Mutating a minibinder against hydrogenase maturation protease

Target, a bacterial hydrogenase maturation protease: MRERAMGPIRAPRLLAIGIGNIYRSDDAAGVIAARRLRQAGIDPSLVVEHSGEGASLMEVWKGADAVILIDAVSSGRPPGEVLRLEPINTPLPTQMFQSSSHAFSIPHAIEMARALGQLPARLIVFGIEGSNFHAGTELSREVSAAMPGLVQSVIKEINRLQFASGEGE

Starting minibinder: SKSKEKFAEKFLKFIKDFTEEDIDEYIEIYEKANGDPEKFRELLKESPLFKELIEDFDEEFIEILMKFGAIFAKFRREERR

Predicted starting complex, target first:
């Protein structure tokens, strides 16, 4: 028998990071989405909950091949609307991502990582338009209704990223 | 490379606890330098807050620090609408 080839190609290091504050109503959406990903059977080691503080966010994604960020946005779109952005080549507008308590937030972290040559090769941002960012522990009706679709979109992206790295086979 | 990674680590530790006022001071220094790297270095050295940031870094990293100033300034303008 001829010598067997080595095992399959290493899967990419992928992270899905749910951003938010569970005590600020719709600002919890990214964290809730992350929890739903785990409940749906996504490998827990791929899923991170995070505050959105930019310095620690850059530390969390260091070394990842692909990163999916999930966050509530305020862009003037109808509440509950989901958008998908790939900011590899284009800066995110600051006003779209409500990092209310952090001077150094997601858009800053992306641009600084770009300047340092430290962006992941793939970076996808899923935003969900929120309507209420005041103190509170519940999602608005519109964001709550959109959550299943948001989670399914993220699962589809996770599968696409894991499958696409299987080059050579 | 490794020196860029060391720079990134020091910078991130440095800004981790920055307030909005600290970011505003950084932007002001950037704007006063008016694109001049040497003036930017001099103004950073005059700041009690920022002088430790630059004492270990050579000329190539001052340009990166200026890029960060531009990034902060741009986003601050967008936040104001």
């Amino acid at each position: 028998m001829r010598e067997r080839a080595m095992g399959p190609i290493r899967a990419p290091r992928l992270l899905a990071i749910g951003i938010g504050n569970i005590y600020r109503s719709d600002d919890a959406a990214g964290v809730i989405a992350a929890r739903r990903l785990r409940q749906a059977g996504i490998d827990p080691s791929l899923v991170v909950e995070h505050s959105g503080e930019g310095a620690s966010l850059m530390e969390v994604w260091k070394g990842a091949d692909a990163v999916i960020l999930i966050d509530a946005v305020s862009s003037g779109r109808p509440p509950g609307e989901v958008l998908r952005l790939e900011p590899i080549n284009t800066p995110l507008p600051t006003q779209m991502f409500q990092s209310s308590s952090h001077a150094f937030s997601i858009p800053h972290a992306i641009e600084m990582a770009r300047a340092l040559g430290q962006l992941p090769a793939r970076l996808i941002v899923f935003g969900i338009e929120g309507s209420n960012f005041h103190a509170g522990t519940e999602l608005s009706r519109e964001v709550s209704a959109a959550m299943p679709g948001l989670v399914q979109s993220v699962i589809k992206e996770i599968n696409r990223l894991q499958f696409a790295s299987g080059e050579g086979e | 490379s490794k020196s860029k990674e060391k720079f990134a680590e020091k910078f991130l530790k440095f800004i981790k606890d920055f307030t909005e006022e600290d970011i505003d001071e950084y932007i002001e220094i950037y704007e006063k330098a008016n694109g001049d790297p040497e003036k930017f270095r001099e103004l950073l050295k005059e700041s009690p807050l920022f002088k430790e940031l630059i004492e270990d870094f050579d000329e190539e990293f001052i340009e990166i620090l200026m890029k960060f100033g531009a990034i902060f300034a741009k986003f601050r303008r967008e936040e104001r609408r």

All structures and binding outcomes here are computed predictions, and none has been checked by experiment.

1. The starting design is the current lead. F7V/F18G shrinks binder Phe7, which rests on target Leu116 from helix 1, and loop residue Phe18, which grazes target Ala103. The takeaway is that predicted binding deteriorates sharply. The variant cannot be placed reliably on the target. Lost aromatic packing or a floppier loop could be responsible.

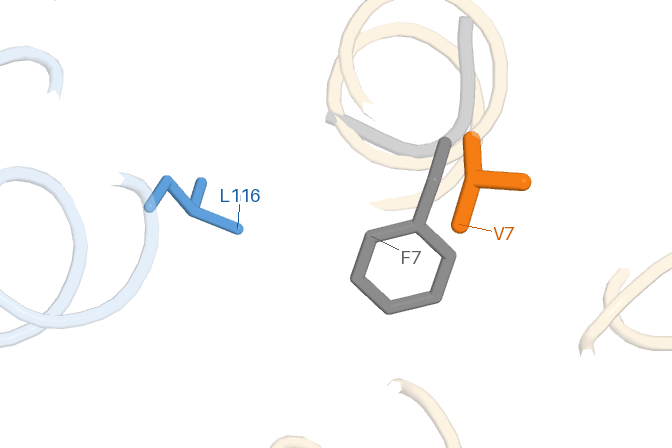
Close-up of F7V, with the old side chain gray, the new one orange and target Leu116 blue. Dashes in these pictures mark polar contacts in a single prediction; the text goes by what most predictions agree on, which may be fewer bonds.

2. K16Y/F72I replaces binder Lys16, a loop residue brushing target Glu53 and Ala55, and Phe72, which lies against target His108 and Met112 from helix 4. This variant is predicted to associate far less readily than the current lead. No dependable binding mode emerges. Short, branched isoleucine may not reach the surface that phenylalanine covers, although the new tyrosine could also contribute.

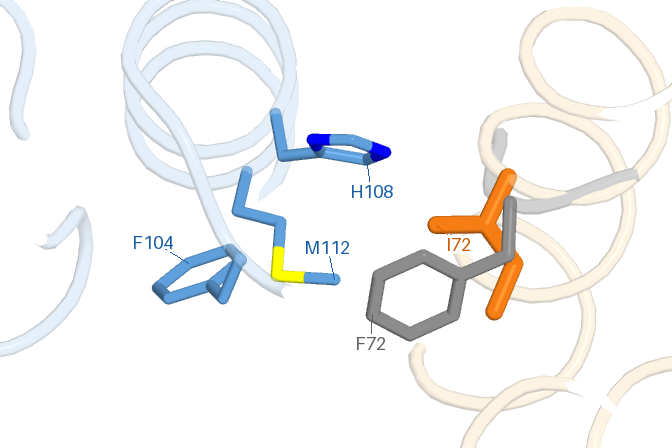
F72I laid onto the earlier design's pose, with target Phe104, His108 and Met112.

3. In L12M/E20D, binder Leu12 starts out against target Ala55, Met58 and Phe104, and Glu20 of helix 2 against target Ala103. Introduced into the current lead, the pair produces a loss in modelled binding. Met12 keeps the same partners, while Asp20 scarcely reaches Ala103. The shorter acid is a plausible cause, but the two effects are not separated.

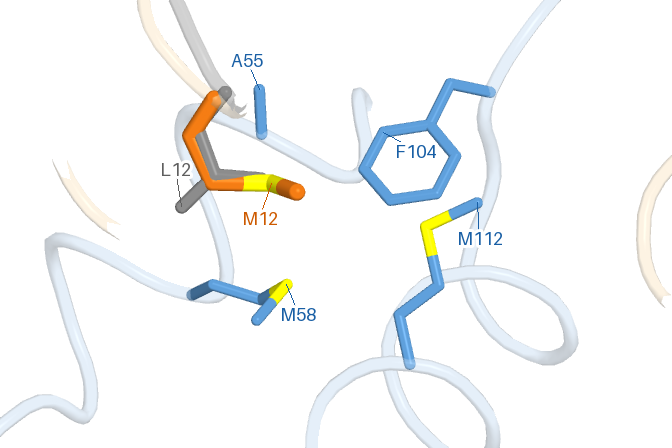
L12M among target Ala55, Met58, Phe104 and Met112.

4. F75A removes the ring of binder Phe75, which sits in helix 4 and meets target Thr94, Pro107, His108 and Glu111. Grafting it onto the current lead greatly loosens the predicted grip. No convincing complex forms, probably because a methyl group leaves most of the ring's space empty.

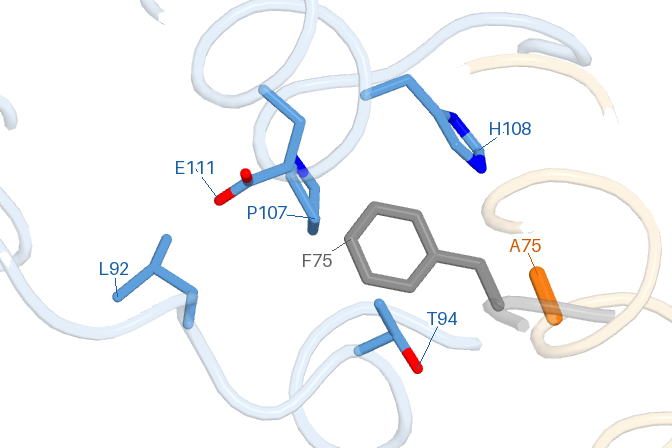
F75A with target Leu92, Thr94, Pro107, His108 and Glu111.

5. F75Q puts glutamine in place of the same binder ring, between target Thr94 and the helix bearing Pro107. With it introduced, computed affinity falls steeply. The binder again has no reliable placement, suggesting that a flexible polar side chain cannot stand in for a flat hydrophobic face.

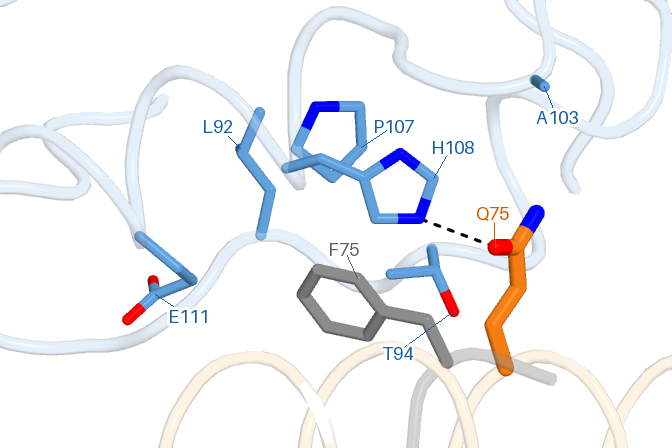
F75Q near target Thr94, Pro107, His108 and Glu111.

6. F72I/F75H changes binder Phe72 and Phe75, which both lean on target His108. The variant shows much poorer predicted binding. Its position on the target is unresolved. Histidine keeps a ring but is smaller and more polar, which may weaken packing, and isoleucine at 72 remains a suspect too.

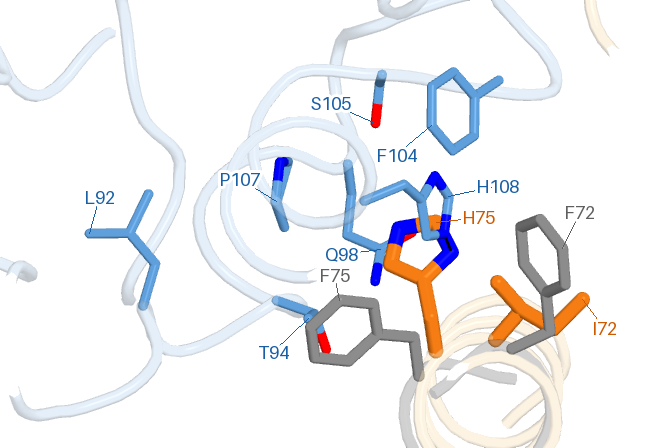
F72I/F75H with target Thr94, Phe104, Pro107 and His108.

7. I15V/E20Y trims binder Ile15, which touches target Phe104 from helix 1, and replaces Glu20 beside target Ala103. The upshot is that predicted binding improves, and this variant becomes the current lead. Val15 and Tyr20 keep those partners, and binder Lys4 gains a hydrogen bond to the backbone of target Leu116. Tyrosine may cover the nonpolar Ala103 better than a charged side chain does, though either mutation could supply the gain.

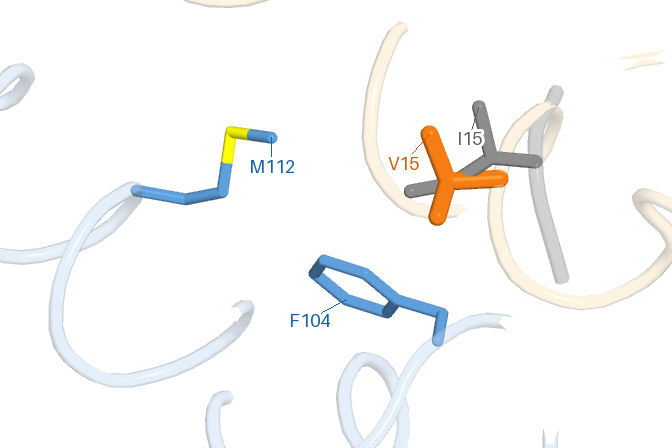
I15V beside target Phe104 and Met112.

8. V15I/Y20D alters the same binder positions, where Val15 meets target Phe104 and Tyr20 meets target Ala103. The variant is expected to associate less readily than the current lead. Ile15 adds contact with target Ala55, but Asp20 hardly touches Ala103 and the binder's Lys4 hydrogen bond disappears. As in variant 3, aspartate may be too short for this spot.

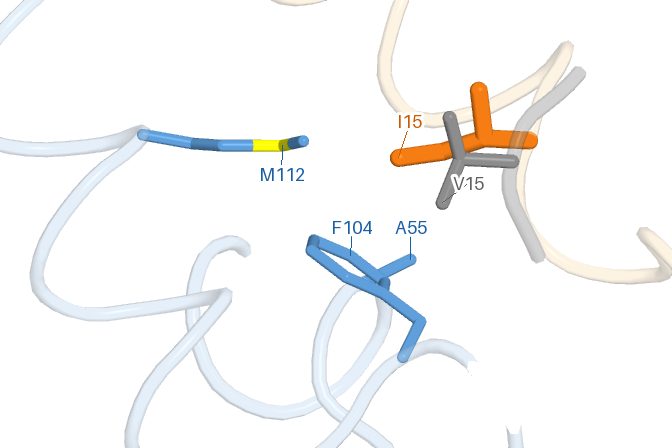
V15I with target Ala55, Phe104 and Met112.

9. F75W/E79S enlarges binder Phe75 in its niche by target Pro107 and shortens Glu79, which skims target His108. In the current lead, these mutations produce a large loss in computed binding. No trustworthy arrangement is found. Tryptophan may be too bulky, while serine could make helix 4 less stable.

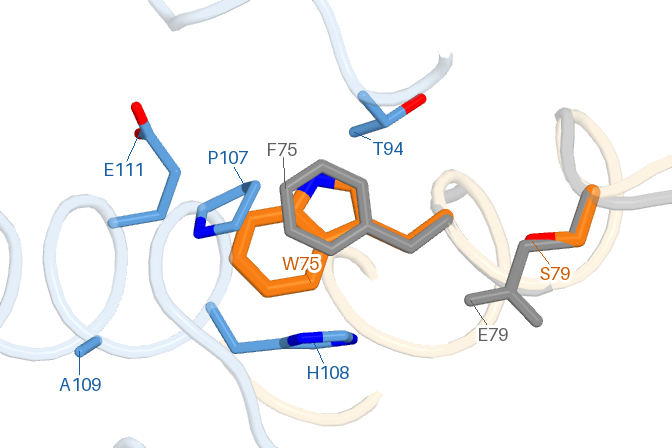
F75W/E79S laid onto the earlier design's pose, near target Thr94, Pro107, His108 and Glu111.

10. E9K/F68V reverses the charge of binder Glu9, which forms a salt bridge with target Lys62, and shrinks Phe68, which covers target Met112, Ala115 and Leu116 from helix 4. Adding the pair to the current lead severely weakens its modelled grip. The variant has no well-defined docking position. Repulsion between the lysines and lost hydrophobic cover are both reasonable explanations.

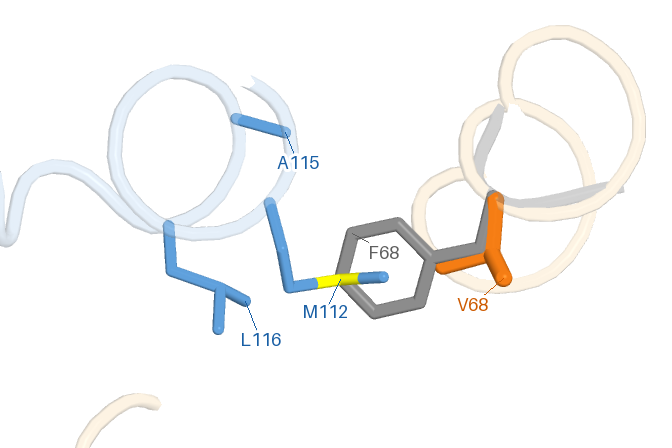
F68V facing target Met112, Ala115 and Leu116.

11. A8S/F72M changes binder Ala8, in helix 1 against target Leu116, and Phe72, against target His108 and Met112. With both introduced, predicted affinity rises, making this the current lead. Ser8 hydrogen-bonds to target Gln118, and Met72 settles against target Phe104 and His108. Binder Tyr20 now rests on target His102 and hydrogen-bonds to the backbone of Ser100 and His102, while binder Phe7 and Phe68 leave Leu116. Flexible methionine and the new polar contact may together let the binder sit more favorably.

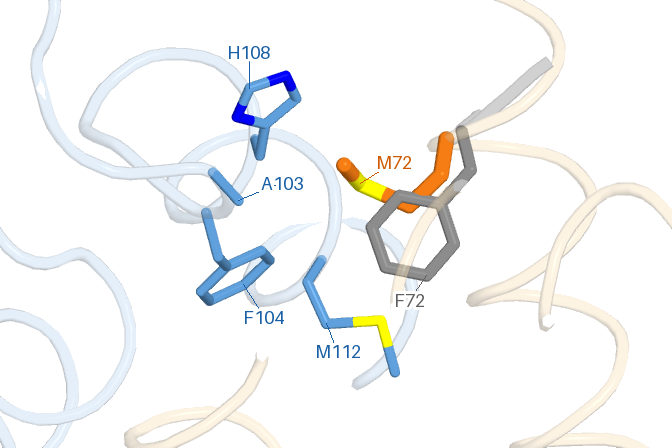
F72M with target Ala103, Phe104, His108 and Met112.

12. Y20E/M72F restores the starting residues at binder Tyr20, bonded to the target's Ser100 and His102 backbone, and Met72, next to target Phe104 and His108. The variant shows far poorer computed binding. Phe72 keeps those partners and adds target Met112, but Glu20 retains only target Ala103. Contacts gained elsewhere, such as binder Phe7 on target Leu116, apparently cannot offset the lost hydrogen bonds and the departure of binder Ile64 from Leu116 and Phe68 from Phe104.

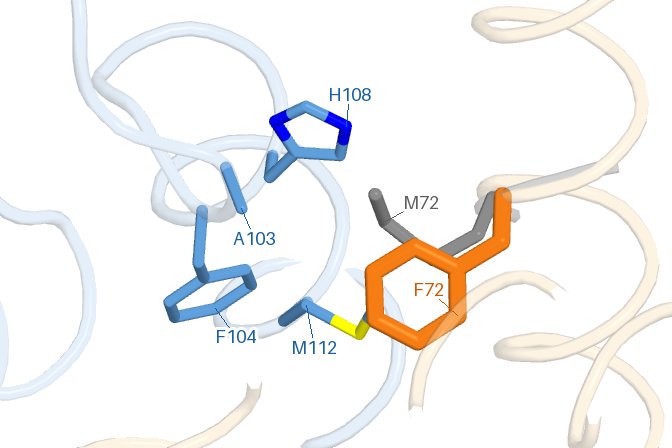
M72F with target Ala103, Phe104, His108 and Met112.

13. I64L/F68L places leucines in binder helix 4, where Ile64 touches target Leu116 and Phe68 spans target Phe104 and Met112. The takeaway is that modelled binding deteriorates greatly. Leu64 still meets Leu116, but Leu68 reaches only Met112, and binder Tyr20 stops resting on target His102. Binder Phe11 picks up target Met58 and Phe104, yet this may be a poor substitute for the ring at 68.

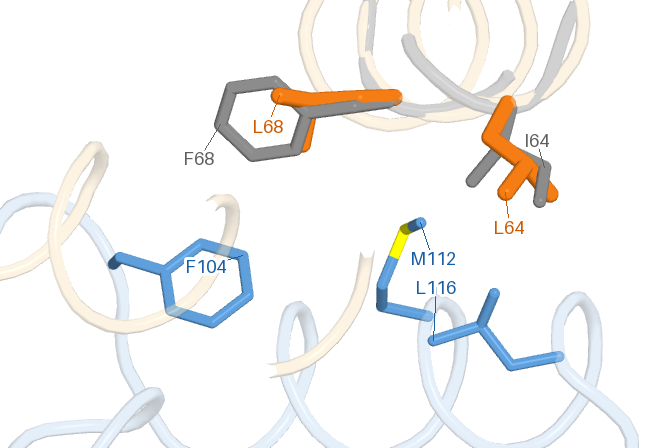
I64L/F68L beside target Phe104, Met112 and Leu116.

14. F75L gives an aliphatic side chain to binder position 75, whose ring contacts target Thr94, Pro107, His108 and Glu111. The variant is predicted to associate much less readily than the current lead. Leu75 loses Glu111, and binder Tyr20 loses its hydrogen bonds and its packing against target His102. Hydrophobicity alone seems insufficient, and the ring's shape may help position distant parts of the binder.

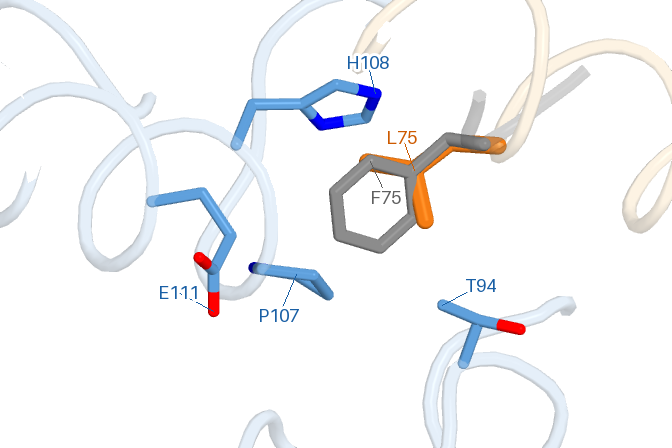
F75L among target Thr94, Pro107, His108 and Glu111.

15. L12I moves the branch point of binder Leu12, which now lies against target Ala55 and Met58 from helix 1. Introduced into the current lead, it produces a gain in predicted binding and is carried forward. Ile12 keeps both partners and adds target Glu59, while binder Phe11 gains target Met58 and Phe104. Since size and hydrophobicity barely change, a better shape match is the likely reason.

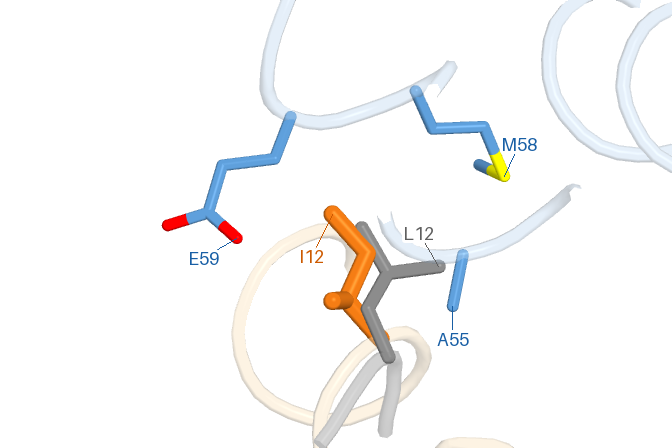
L12I against target Ala55, Met58 and Glu59.

16. R81Q neutralizes the side chain of the binder's last residue, Arg81, which only brushes target Gln95. Grafting it onto the current lead leaves the predicted grip about the same, and it is not kept. Gln81 makes no lasting target contact, so this position probably contributes little.

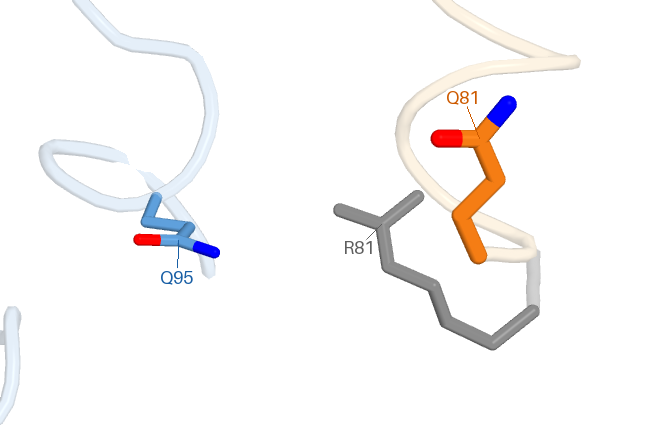
R81Q near target Gln95.

17. I23K/I64L changes binder Ile23, which grazes target Ala103 from helix 2, and Ile64, on target Leu116. With the pair introduced, computed affinity drops sharply. Lys23 finds no stable target partner, Leu64 touches target Met112 as well as Leu116, and binder Ile12 loses target Met58. These modest shifts do not readily explain so large a loss.

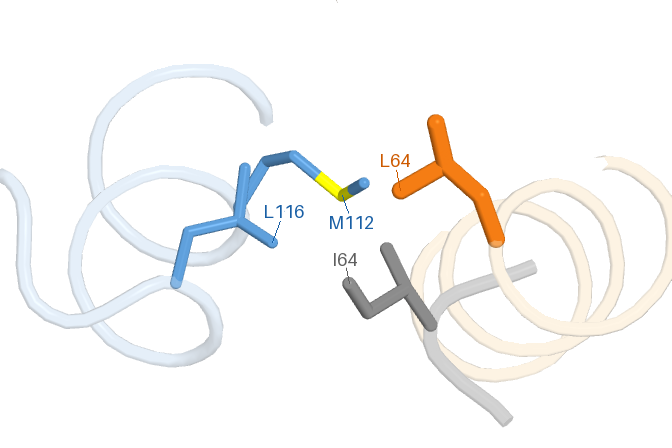
I64L with target Met112 and Leu116.

18. F11L/F75Y shrinks binder Phe11, which contacts target Met58, Phe104, Met112 and Leu116, and adds a hydroxyl to Phe75, beside target Thr94, Pro107, His108 and Glu111. The variant shows much poorer predicted binding. Leu11 keeps only Met112, while Tyr75 hydrogen-bonds to the backbone of target Leu92 but loses Glu111. Binder Ile71 also leaves Met112. The new bond probably cannot repay the lost packing, though neither mutation is tested alone.

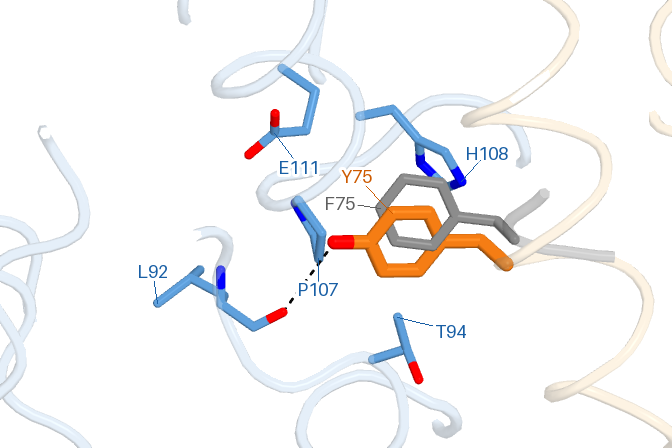
F75Y with target Leu92, Thr94, Pro107, His108 and Glu111.

The best design overall is variant 15, which carries A8S/L12I/I15V/E20Y/F72M. Its interface is confidently modelled, and it is predicted to bind far better than the starting design.

Final sequence: SKSKEKFSEKFIKFVKDFTYEDIDEYIEIYEKANGDPEKFRELLKESPLFKELIEDFDEEFIEILMKFGAIMAKFRREERR

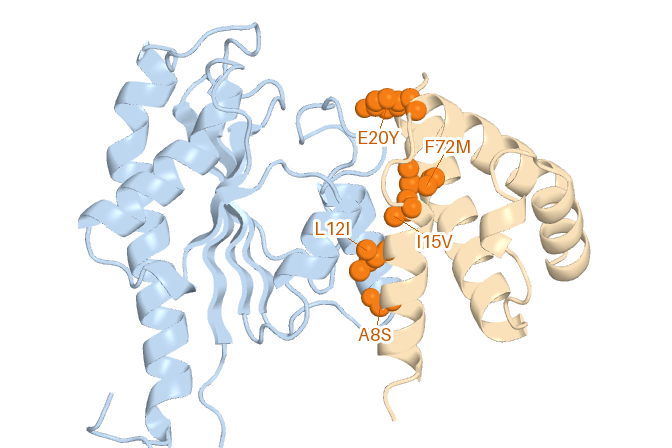
The final complex, with the target pale blue, the binder pale orange and side chains that differ from the start as orange spheres.

The predictions favor a binder that covers the target's hydrophobic patch of Met58, Phe104, Met112 and Leu116. Binder Phe11 and Phe68 supply aromatic rings, surrounded by nonpolar Ile12, Val15, Ile64, Ile71 and Met72. Shape matters here: isoleucine in place of leucine at 12 is the only gain traced to a single mutation.

The clearest preference is for phenylalanine at binder position 75, against target Thr94, Pro107, His108 and Glu111. At binder position 20, the favored designs carry tyrosine, which can both lie on target His102 and Ala103 and hydrogen-bond to that loop's backbone. Polar residues suit the edges, with binder Ser8 beside target Gln118 and binder Glu78 hydrogen-bonded to target Thr94.

The predictions argue against alanine, glutamine or leucine at binder position 75. With less certainty, because these mutations come in pairs, they also disfavor other rings at 75, smaller side chains at 11 and 68, acids at 20, leucine at 64 and isoleucine at 72. They favor preserving well-fitted hydrophobic packing over trading it for an extra hydrogen bond.